# Nanobody mutants against a Bosea DUF4167 protein

The target is a DUF4167 domain-containing protein from unclassified Bosea.

Target sequence: MNDRRPRTQMSRPAPRPQRGSLGPAAMRQAYERCLTLAQAAALAGDRIEAERHYQQAEHYLRSLAEERAA

Starting nanobody, numbered sequentially rather than by an antibody scheme: QLQLVESGGGLVQAGGSLRLSCTASGSTYVMGWFRQGPGKEREFVAVIDWNGSVTYYVDSVKGRFTISRDNAKNTLYLQMNSLKSEDTAVYYCAASRGHYSDLSYWGKGTRVTVSS

A model of the two together, with the target as the first chain:
């Protein structure tokens, strides 16, 4: 997952499957989405699903921290 | 001070439908619906994020209830279909103002009674 190029290529078939390489703004949005899902699952009493979303949120937070250090 | 006012509650027969509304006095971030049935604790029903891209429902209402919002009107909706007697409750609107984990604003509730 090292490709940081924008997914802005238009009108061409992709030469290979595109992997999600998110910029900082998209990573922040994904982080916030995961937190909302985690809170919702916790409110519904689904602790396993809540933990899954919290772990995914932590992934995006670490990725944002690595982006800033670079 | 954000204020939330629910409306749309009433008496409806089992199998019927009802739409609740909640109007906020200003912009909100996360909004949700909760309910308290007779002799029960308040329970989560549904939540929606600021732009509507994330929704989540308690299992007992999935496929029957739909949460939505209209930010131009600062209004949250709950469409309730296929109502059952166990849906009888006071329904509360809740909201945050920019921190999703802080559902600290609550309405006074609107009563829904489902008769058999």
């Amino acid at each position: 997952m090292n490709d940081r190029r924008p997914r802005t290529q238009m009108s061409r078939p992709a030469p290979r499957p595109q992997r999600g390489s998110l910029g900082p703004a998209a990573m922040r949005q994904a982080y916030e989405r995961c937190l909302t899902l985690a809170q919702a699952a916790a409110l519904a009493g689904d602790r396993i699903e809540a933990e899954r979303h919290y772990q995914q949120a932590e992934h995006y937070l670490r990725s944002l921290a690595e982006e800033r250090a670079a | 001070q954000l204020q939330l006012v629910e409306s749309g509650g009433g008496l409806v027969q089992a199998g019927g439908s009802l739409r609740l509304s909640c109007t906020a006095s200003g912009s909100t971030y996360v909004m949700g619906w909760f309910r308290q049935g007779p002799g029960k604790e308040r329970e989560f029903v549904a939540v929606i994020d600021w732009n509507g891209s994330v929704t989540y429902y308690v299992d007992s209402v999935k496929g029957r209830f739909t949460i939505s919002r209209d930010n131009a009107k600062n209004t949250l909706y709950l469409q309730m279909n296929s109502l059952k007697s166990e849906d009888t409750a006071v329904y509360y609107c809740a909201a945050s103002r920019g921190h999703y984990s802080d559902l600290s604003y609550w309405g006074k509730g609107t009563r829904v009674t489902v008769s058999s």

All structures and outcomes here are model predictions, and none was measured in an experiment.

## 1. Y56F/S101D

Q: What does Y56F/S101D do to the starting binder?

A: The predicted effect is negative. Originally, binder Tyr56 rests on Ala40, Ala41 and Ala44 of a target helix, and binder Ser101 makes a backbone hydrogen bond to target Gln39. The mutant has no reliable placement on the target. Either the missing tyrosine hydroxyl or the added negative charge could be responsible.

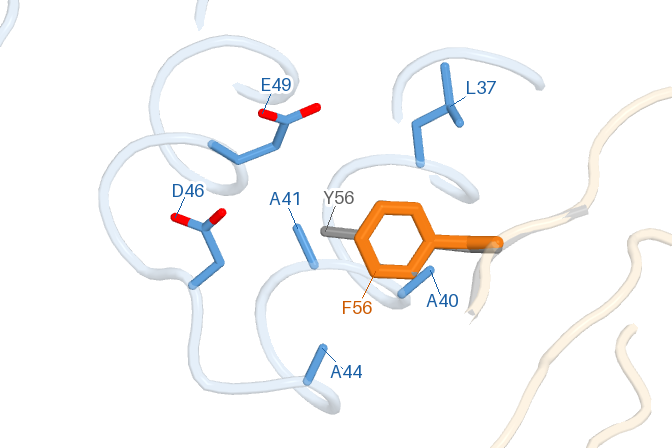
Y56F near target Ala40, Ala41, Ala44 and Glu49, with the old side chain gray, the new one orange and target residues blue. Dashes in these pictures mark polar contacts in a single prediction; the discussion ignores those that don't recur across predictions.

## 2. V54Y/Y100E

Q: How does V54Y/Y100E compare with the start?

A: It comes out behind in the prediction. Binder Val54 had fitted against target Arg33, Thr36 and Leu37, while binder Tyr100 covered target Leu35, Thr36 and Gln39, with a backbone hydrogen bond to the last. The mutant's position is uncertain. A ring may crowd the valine's site, or glutamate may be poorly suited to lying beside a leucine.

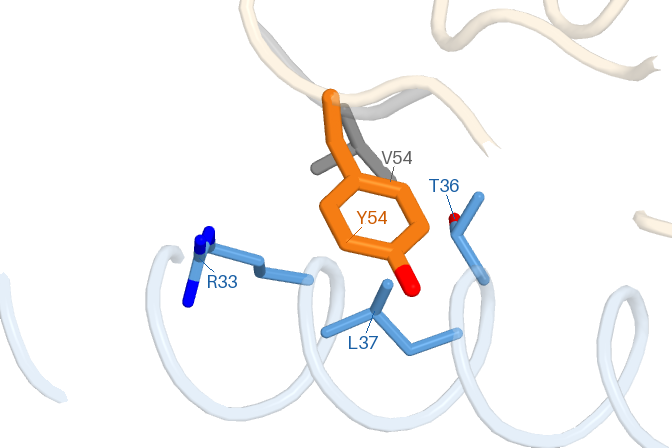
V54Y overlaid on the earlier pose, beside target Arg33, Thr36 and Leu37.

## 3. Y100F/L103F

Q: What follows from placing two phenylalanines in the binder's CDR3 loop with Y100F/L103F?

A: The pair is expected to help, and this becomes the best design so far. Binder Leu103 only grazed target Gln39 and Leu43, whereas Phe103 settles against that leucine. Binder Phe100 meets target Glu32 and Leu35, giving up the tyrosine's contacts with target Thr36 and Gln39. Better nonpolar packing at 103 is a plausible reason, although the two mutations cannot be credited separately.

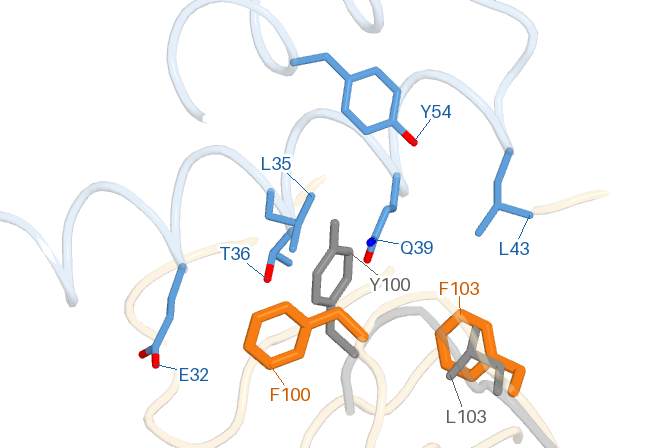
Y100F/L103F with target Glu32, Leu35, Thr36, Gln39 and Leu43.

## 4. S53Y/Y56K

Q: With both phenylalanines kept, how does S53Y/Y56K fare?

A: It is predicted to be very harmful. Binder Ser53 had brushed target Arg33, and binder Tyr56 lay over target Ala40 and Ala41. No dependable complex emerges for the mutant. Alanines offer nothing to offset a lysine's charge, which may explain the loss, though added bulk at 53 could contribute.

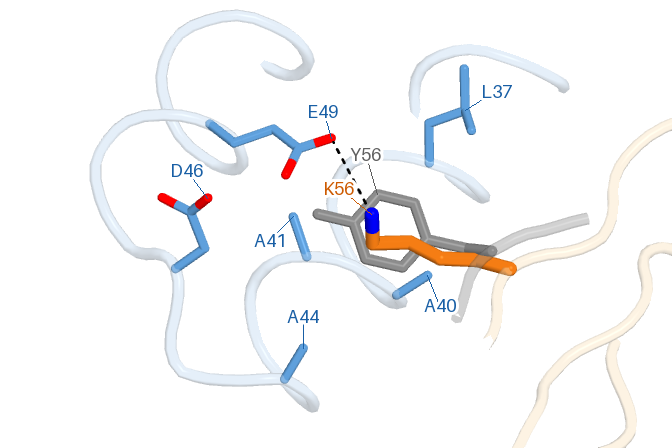
Y56K with target Leu37, Ala40, Ala41, Ala44, Asp46 and Glu49.

## 5. G52F/F100Y

Q: G52F/F100Y adds a ring in CDR2 and restores tyrosine at 100. What is the effect?

A: The combination is expected to hurt. Binder Gly52 had no consistent partner, and binder Phe100 touched target Glu32 and Leu35. The mutant cannot be placed with confidence. The loop may need glycine's small size or flexibility, but the returning hydroxyl cannot be ruled out.

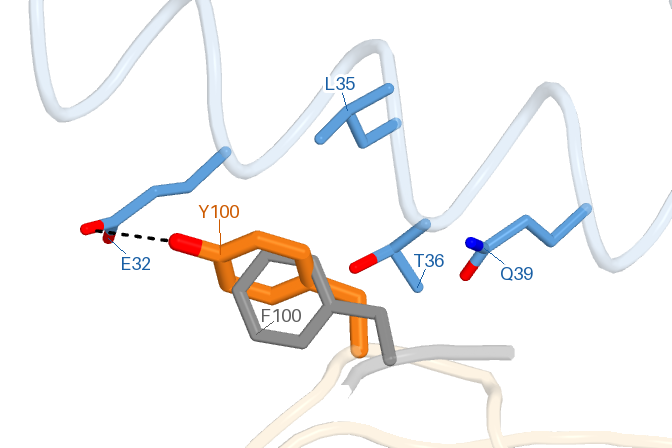
F100Y beside target Glu32, Leu35, Thr36 and Gln39.

## 6. V54W/S101M

Q: What happens when V54W/S101M enlarges two side chains?

A: The mutant comes out far behind in the prediction. Binder Val54 had nestled among target Arg33, Thr36 and Leu37, and binder Ser101 had its backbone hydrogen bond to target Gln39. No trustworthy arrangement replaces these. Tryptophan may be too large for the valine's site, while methionine could disturb CDR3.

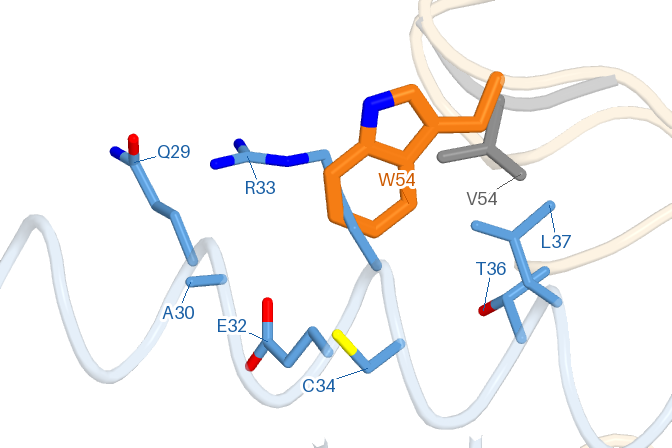
V54W overlaid on the earlier pose, near target residues including Arg33, Thr36 and Leu37.

## 7. G98D

Q: How does the single mutation G98D affect the design?

A: Its predicted effect is positive, and it is carried forward. Neither glycine nor aspartate at binder position 98 keeps in contact with the target, and binder Phe100 loses its packing against target Glu32. The contacts do not explain the gain. Replacing glycine might restrict the loop's motion.

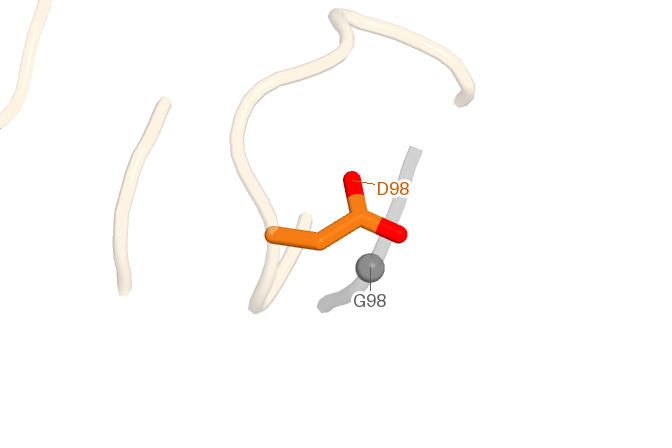
G98D, with no target residue near enough to draw.

## 8. T28I/V54I

Q: Where does the double isoleucine mutant T28I/V54I stand?

A: Far behind the best design so far, according to the prediction. Binder Thr28 had no lasting target contact, while binder Val54 sat against target Arg33, Thr36 and Leu37. How the mutant would sit is unresolved. Even one extra carbon may be too much at 54, as the tyrosine and tryptophan mutants also suggest a size limit, but each carries a second mutation.

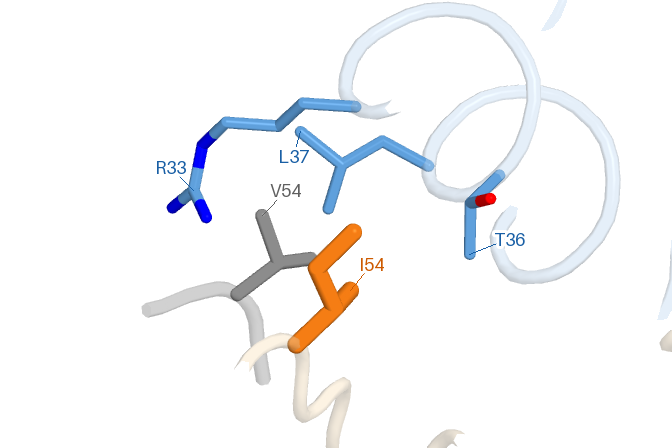
V54I beside target Arg33, Thr36 and Leu37.

## 9. H99V/F100Q

Q: H99V/F100Q replaces two neighboring rings in CDR3. How does it do?

A: It comes out ahead in the prediction and becomes the best design so far. Binder Val99 leans on target Glu32, as histidine did. Binder Gln100 only skims target Leu35 and Gln39, where phenylalanine had packed against the leucine. A ring at 100 therefore seems dispensable, but these contacts show no clear source for the improvement.

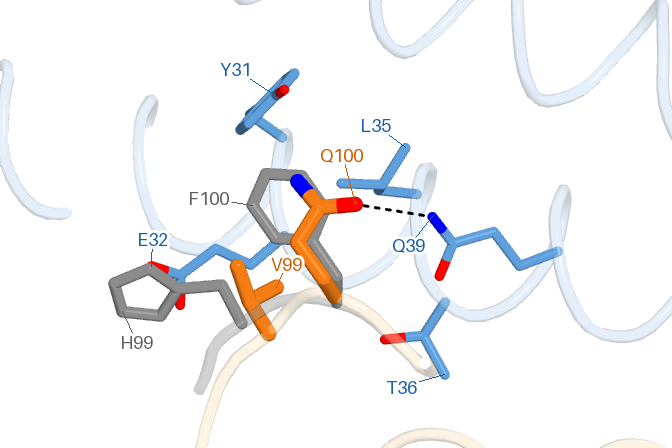
H99V/F100Q with target Tyr31, Glu32, Leu35, Thr36 and Gln39.

## 10. V99L

Q: What if V99L then lengthens that valine?

A: This is predicted to be harmful. Both binder side chains touch target Glu32, so the partner is unchanged. Since the mutation stands alone, the cost belongs to leucine. Perhaps extra nonpolar bulk is unwelcome beside a charged residue that favors exposure to water.

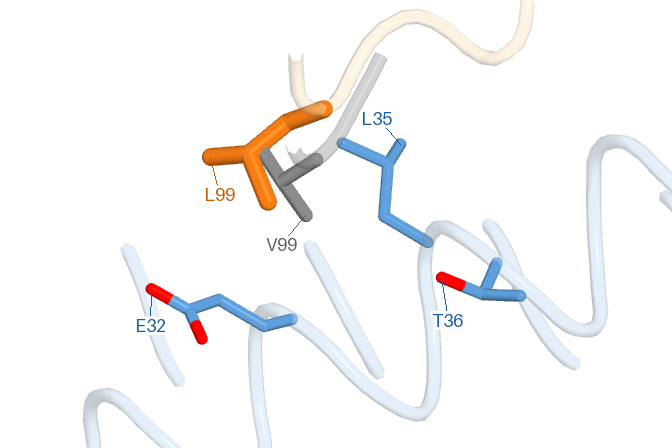
V99L near target Glu32, Leu35 and Thr36.

## 11. Y29S/F103L

Q: What comes of Y29S/F103L, which shortens a CDR1 side chain and returns 103 to leucine?

A: The predicted effect is strongly negative. Binder Tyr29 had hydrogen-bonded to target Glu32, and binder Phe103 had covered target Leu43. Neither replacement holds a contact. The binder also shifts, separating its Tyr56 from target Leu37 and costing its Ser101 both packing and a hydrogen bond with target Gln39. The two rings may brace opposite ends of the site, though their individual shares are unknown.

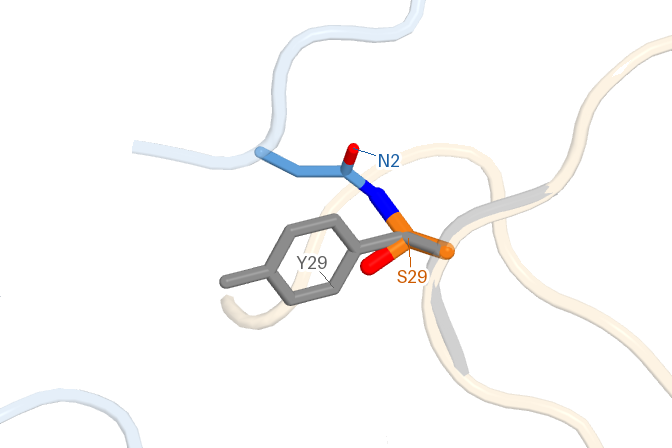
Y29S with the old binder overlaid on the new pose and target Asn2 drawn.

## 12. V30K/V99A

Q: How does V30K/V99A compare with the best design so far?

A: It is predicted to be helpful, and both mutations are kept. Binder Val30 scarcely reached target Thr36, whereas the longer Lys30 hydrogen-bonds to target Gln39. Binder Ala99 still touches target Glu32 despite its smaller size.

Elsewhere, binder Val47 gains packing against target Thr36, and binder Gln100 against target Leu35. Binder Tyr29 loses its hydrogen bond to target Glu32, and binder Ser101 its bond and packing with target Gln39. Lysine may take over as the glutamine's partner while alanine permits a closer fit, but only their joint effect is known.

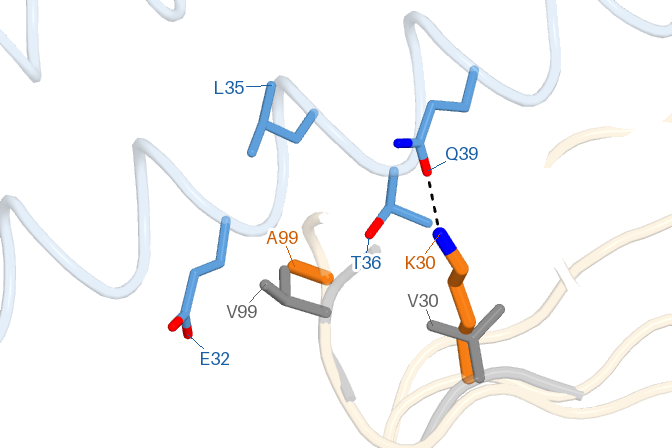
V30K/V99A with target Glu32, Leu35, Thr36 and Gln39.

## 13. T55P

Q: What does T55P do between binder Val54 and Tyr56?

A: It is expected to hurt badly. Binder Thr55 made only glancing contact with target Leu37, and proline makes no steady one. Binder Val54 loses target Thr36, and binder Gln100 loses its backbone hydrogen bond to target Gln39. New hydrogen bonds, from binder Tyr56 to target Glu49 and binder Asp102 to target Gln39, do not compensate. Proline is rigid and lacks a backbone NH, so it probably distorts the strand that positions its neighbors.

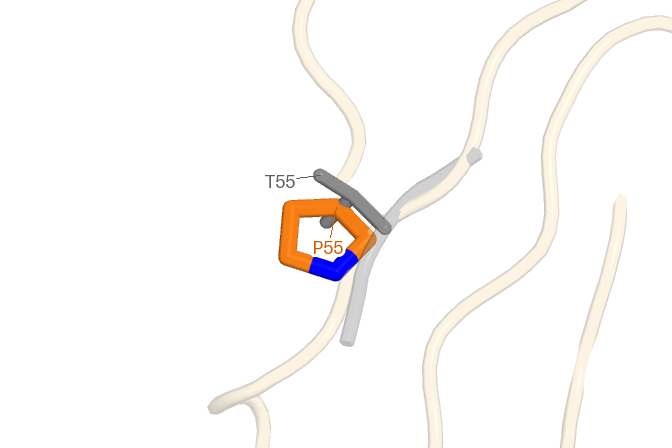
T55P, with no target residue within drawing distance.

## 14. K30R/S53R

Q: How do the two arginines of K30R/S53R fare?

A: The prediction puts this mutant far behind. Binder Arg30 keeps the hydrogen bond to target Gln39 and adds a bond and packing with target Thr36, while binder Tyr29 regains its bond to target Glu32. However, binder Gln100 loses its packing against target Leu35 and its backbone bond to target Gln39. Binder Arg53 lacks even the serine's light touch on target Arg33.

The bulkier group at 30 may displace CDR3, or the positive charge at 53 may repel the target's arginine. Extra hydrogen bonds do not guarantee a better design.

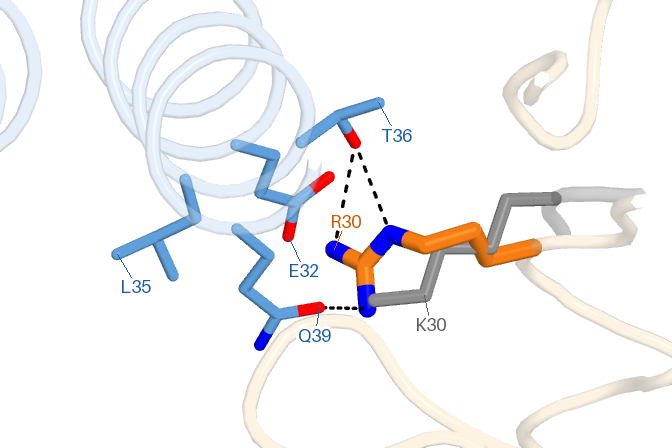
K30R beside target Glu32, Leu35, Thr36 and Gln39.

## 15. Y56L/Q100M

Q: What is the result of removing two polar groups with Y56L/Q100M?

A: A large negative effect is predicted. Binder Leu56 still covers target Ala40 and Ala41 but misses target Leu37, which tyrosine reached. Binder Met100 keeps target Leu35 but lacks the backbone hydrogen bond to target Gln39. Binder Asp102 gains a bond to that glutamine, and binder Val47 parts from target Thr36. Nonpolar character alone seems insufficient, and the ring's breadth or the loop's geometry may matter more.

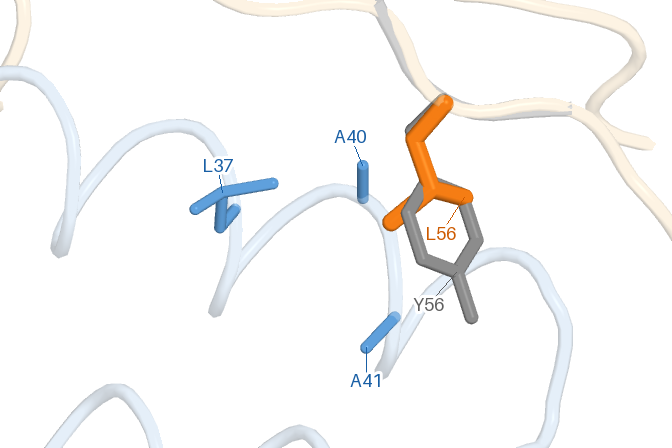
Y56L with the old binder overlaid on the new pose, near target Leu37, Ala40 and Ala41.

## 16. S53T/Y56R

Q: Which way does S53T/Y56R move the design?

A: It is predicted to be highly harmful. Binder Ser53 had lightly touched target Arg33, and binder Tyr56 spanned target Leu37, Ala40 and Ala41. The mutant yields no convincing complex. Like lysine, arginine would bring a charge to a nonpolar patch, which seems a likelier cause than the modest change at 53, though the two are not separated.

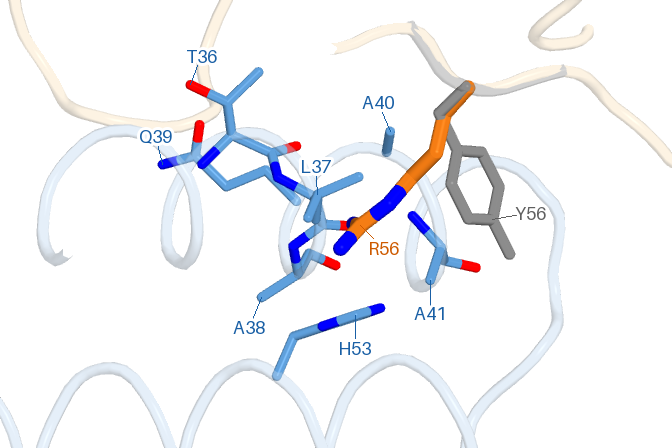
Y56R overlaid on the earlier pose, near target residues including Leu37, Ala40 and Ala41.

## 17. D49N/Y56L

Q: What is expected of D49N/Y56L?

A: It comes out far behind in the prediction. Binder Asp49 lay just within reach of target Arg33, and binder Tyr56 covered target Leu37, Ala40 and Ala41. The mutant's placement is too uncertain to assign contacts. Both mutants containing Y56L fare very poorly, which points toward the lost tyrosine, although neutralizing the aspartate may also remove a weak attraction.

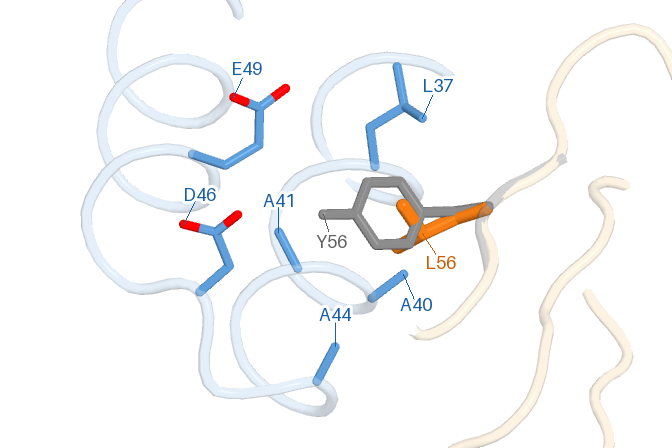
Y56L overlaid on the earlier pose, near target Leu37, Ala40, Ala41 and Ala44.

## 18. T55V

Q: What happens when T55V exchanges a hydroxyl for a methyl group?

A: It is predicted to be harmless but no real improvement, so threonine stays. Binder Val55 lacks the faint contact with target Leu37, and binder Val47 no longer meets target Thr36. Valine resembles threonine in shape and suits a strand. The contrast with proline suggests that this position matters chiefly through its backbone.

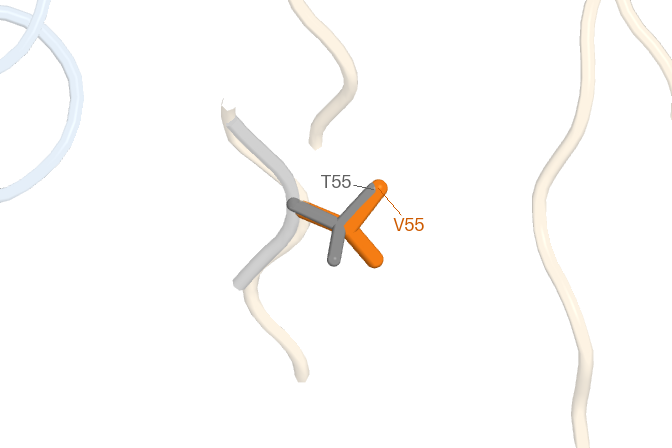
T55V, with no target residue close enough to show.

## The best design and what this target wants

The best design overall is mutant 12: QLQLVESGGGLVQAGGSLRLSCTASGSTYKMGWFRQGPGKEREFVAVIDWNGSVTYYVDSVKGRFTISRDNAKNTLYLQMNSLKSEDTAVYYCAASRDAQSDFSYWGKGTRVTVSS

It carries V30K/G98D/H99A/Y100Q/L103F relative to the start and comes out far ahead of it in the prediction, with a confidently modelled interface.

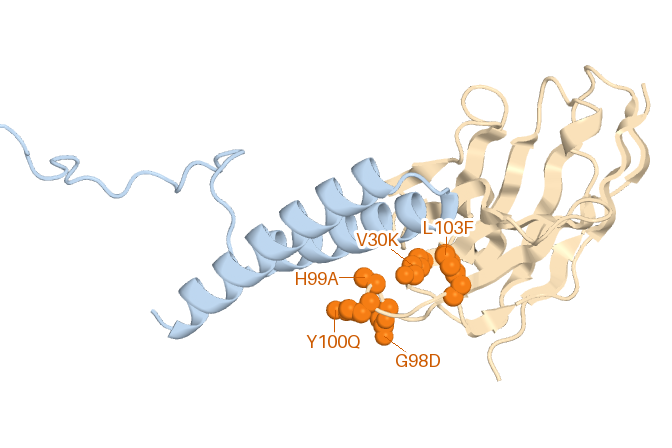
The final complex, with the target pale blue, the binder pale orange and side chains that differ from the start as orange spheres.

The predictions favor close nonpolar packing along the target's helix. Binder Val54 fits against target Arg33, Thr36 and Leu37, and binder Tyr56 lays a broad ring over target Leu37, Ala40 and Ala41. Binder Phe34, Phe44 and Phe103 gather around target Leu43, while binder Phe44, Val47 and Val58 together cover target Thr36, Ala40 and Ala44.

Around target Gln39, they favor hydrogen bonding from a lysine at binder position 30, together with the backbone bond of binder Gln100, which also touches target Leu35. Beside target Glu32, they favor binder Tyr29 and a small residue at 99. Binder Asp98 is preferred to glycine despite having no steady contact.

In the binder, the predictions argue most directly against proline at 55 and leucine at 99. With less certainty, because the mutations come in pairs, they also discourage enlarging Val54, replacing Tyr56 or Ser53, and giving up the rings at 29 and 103.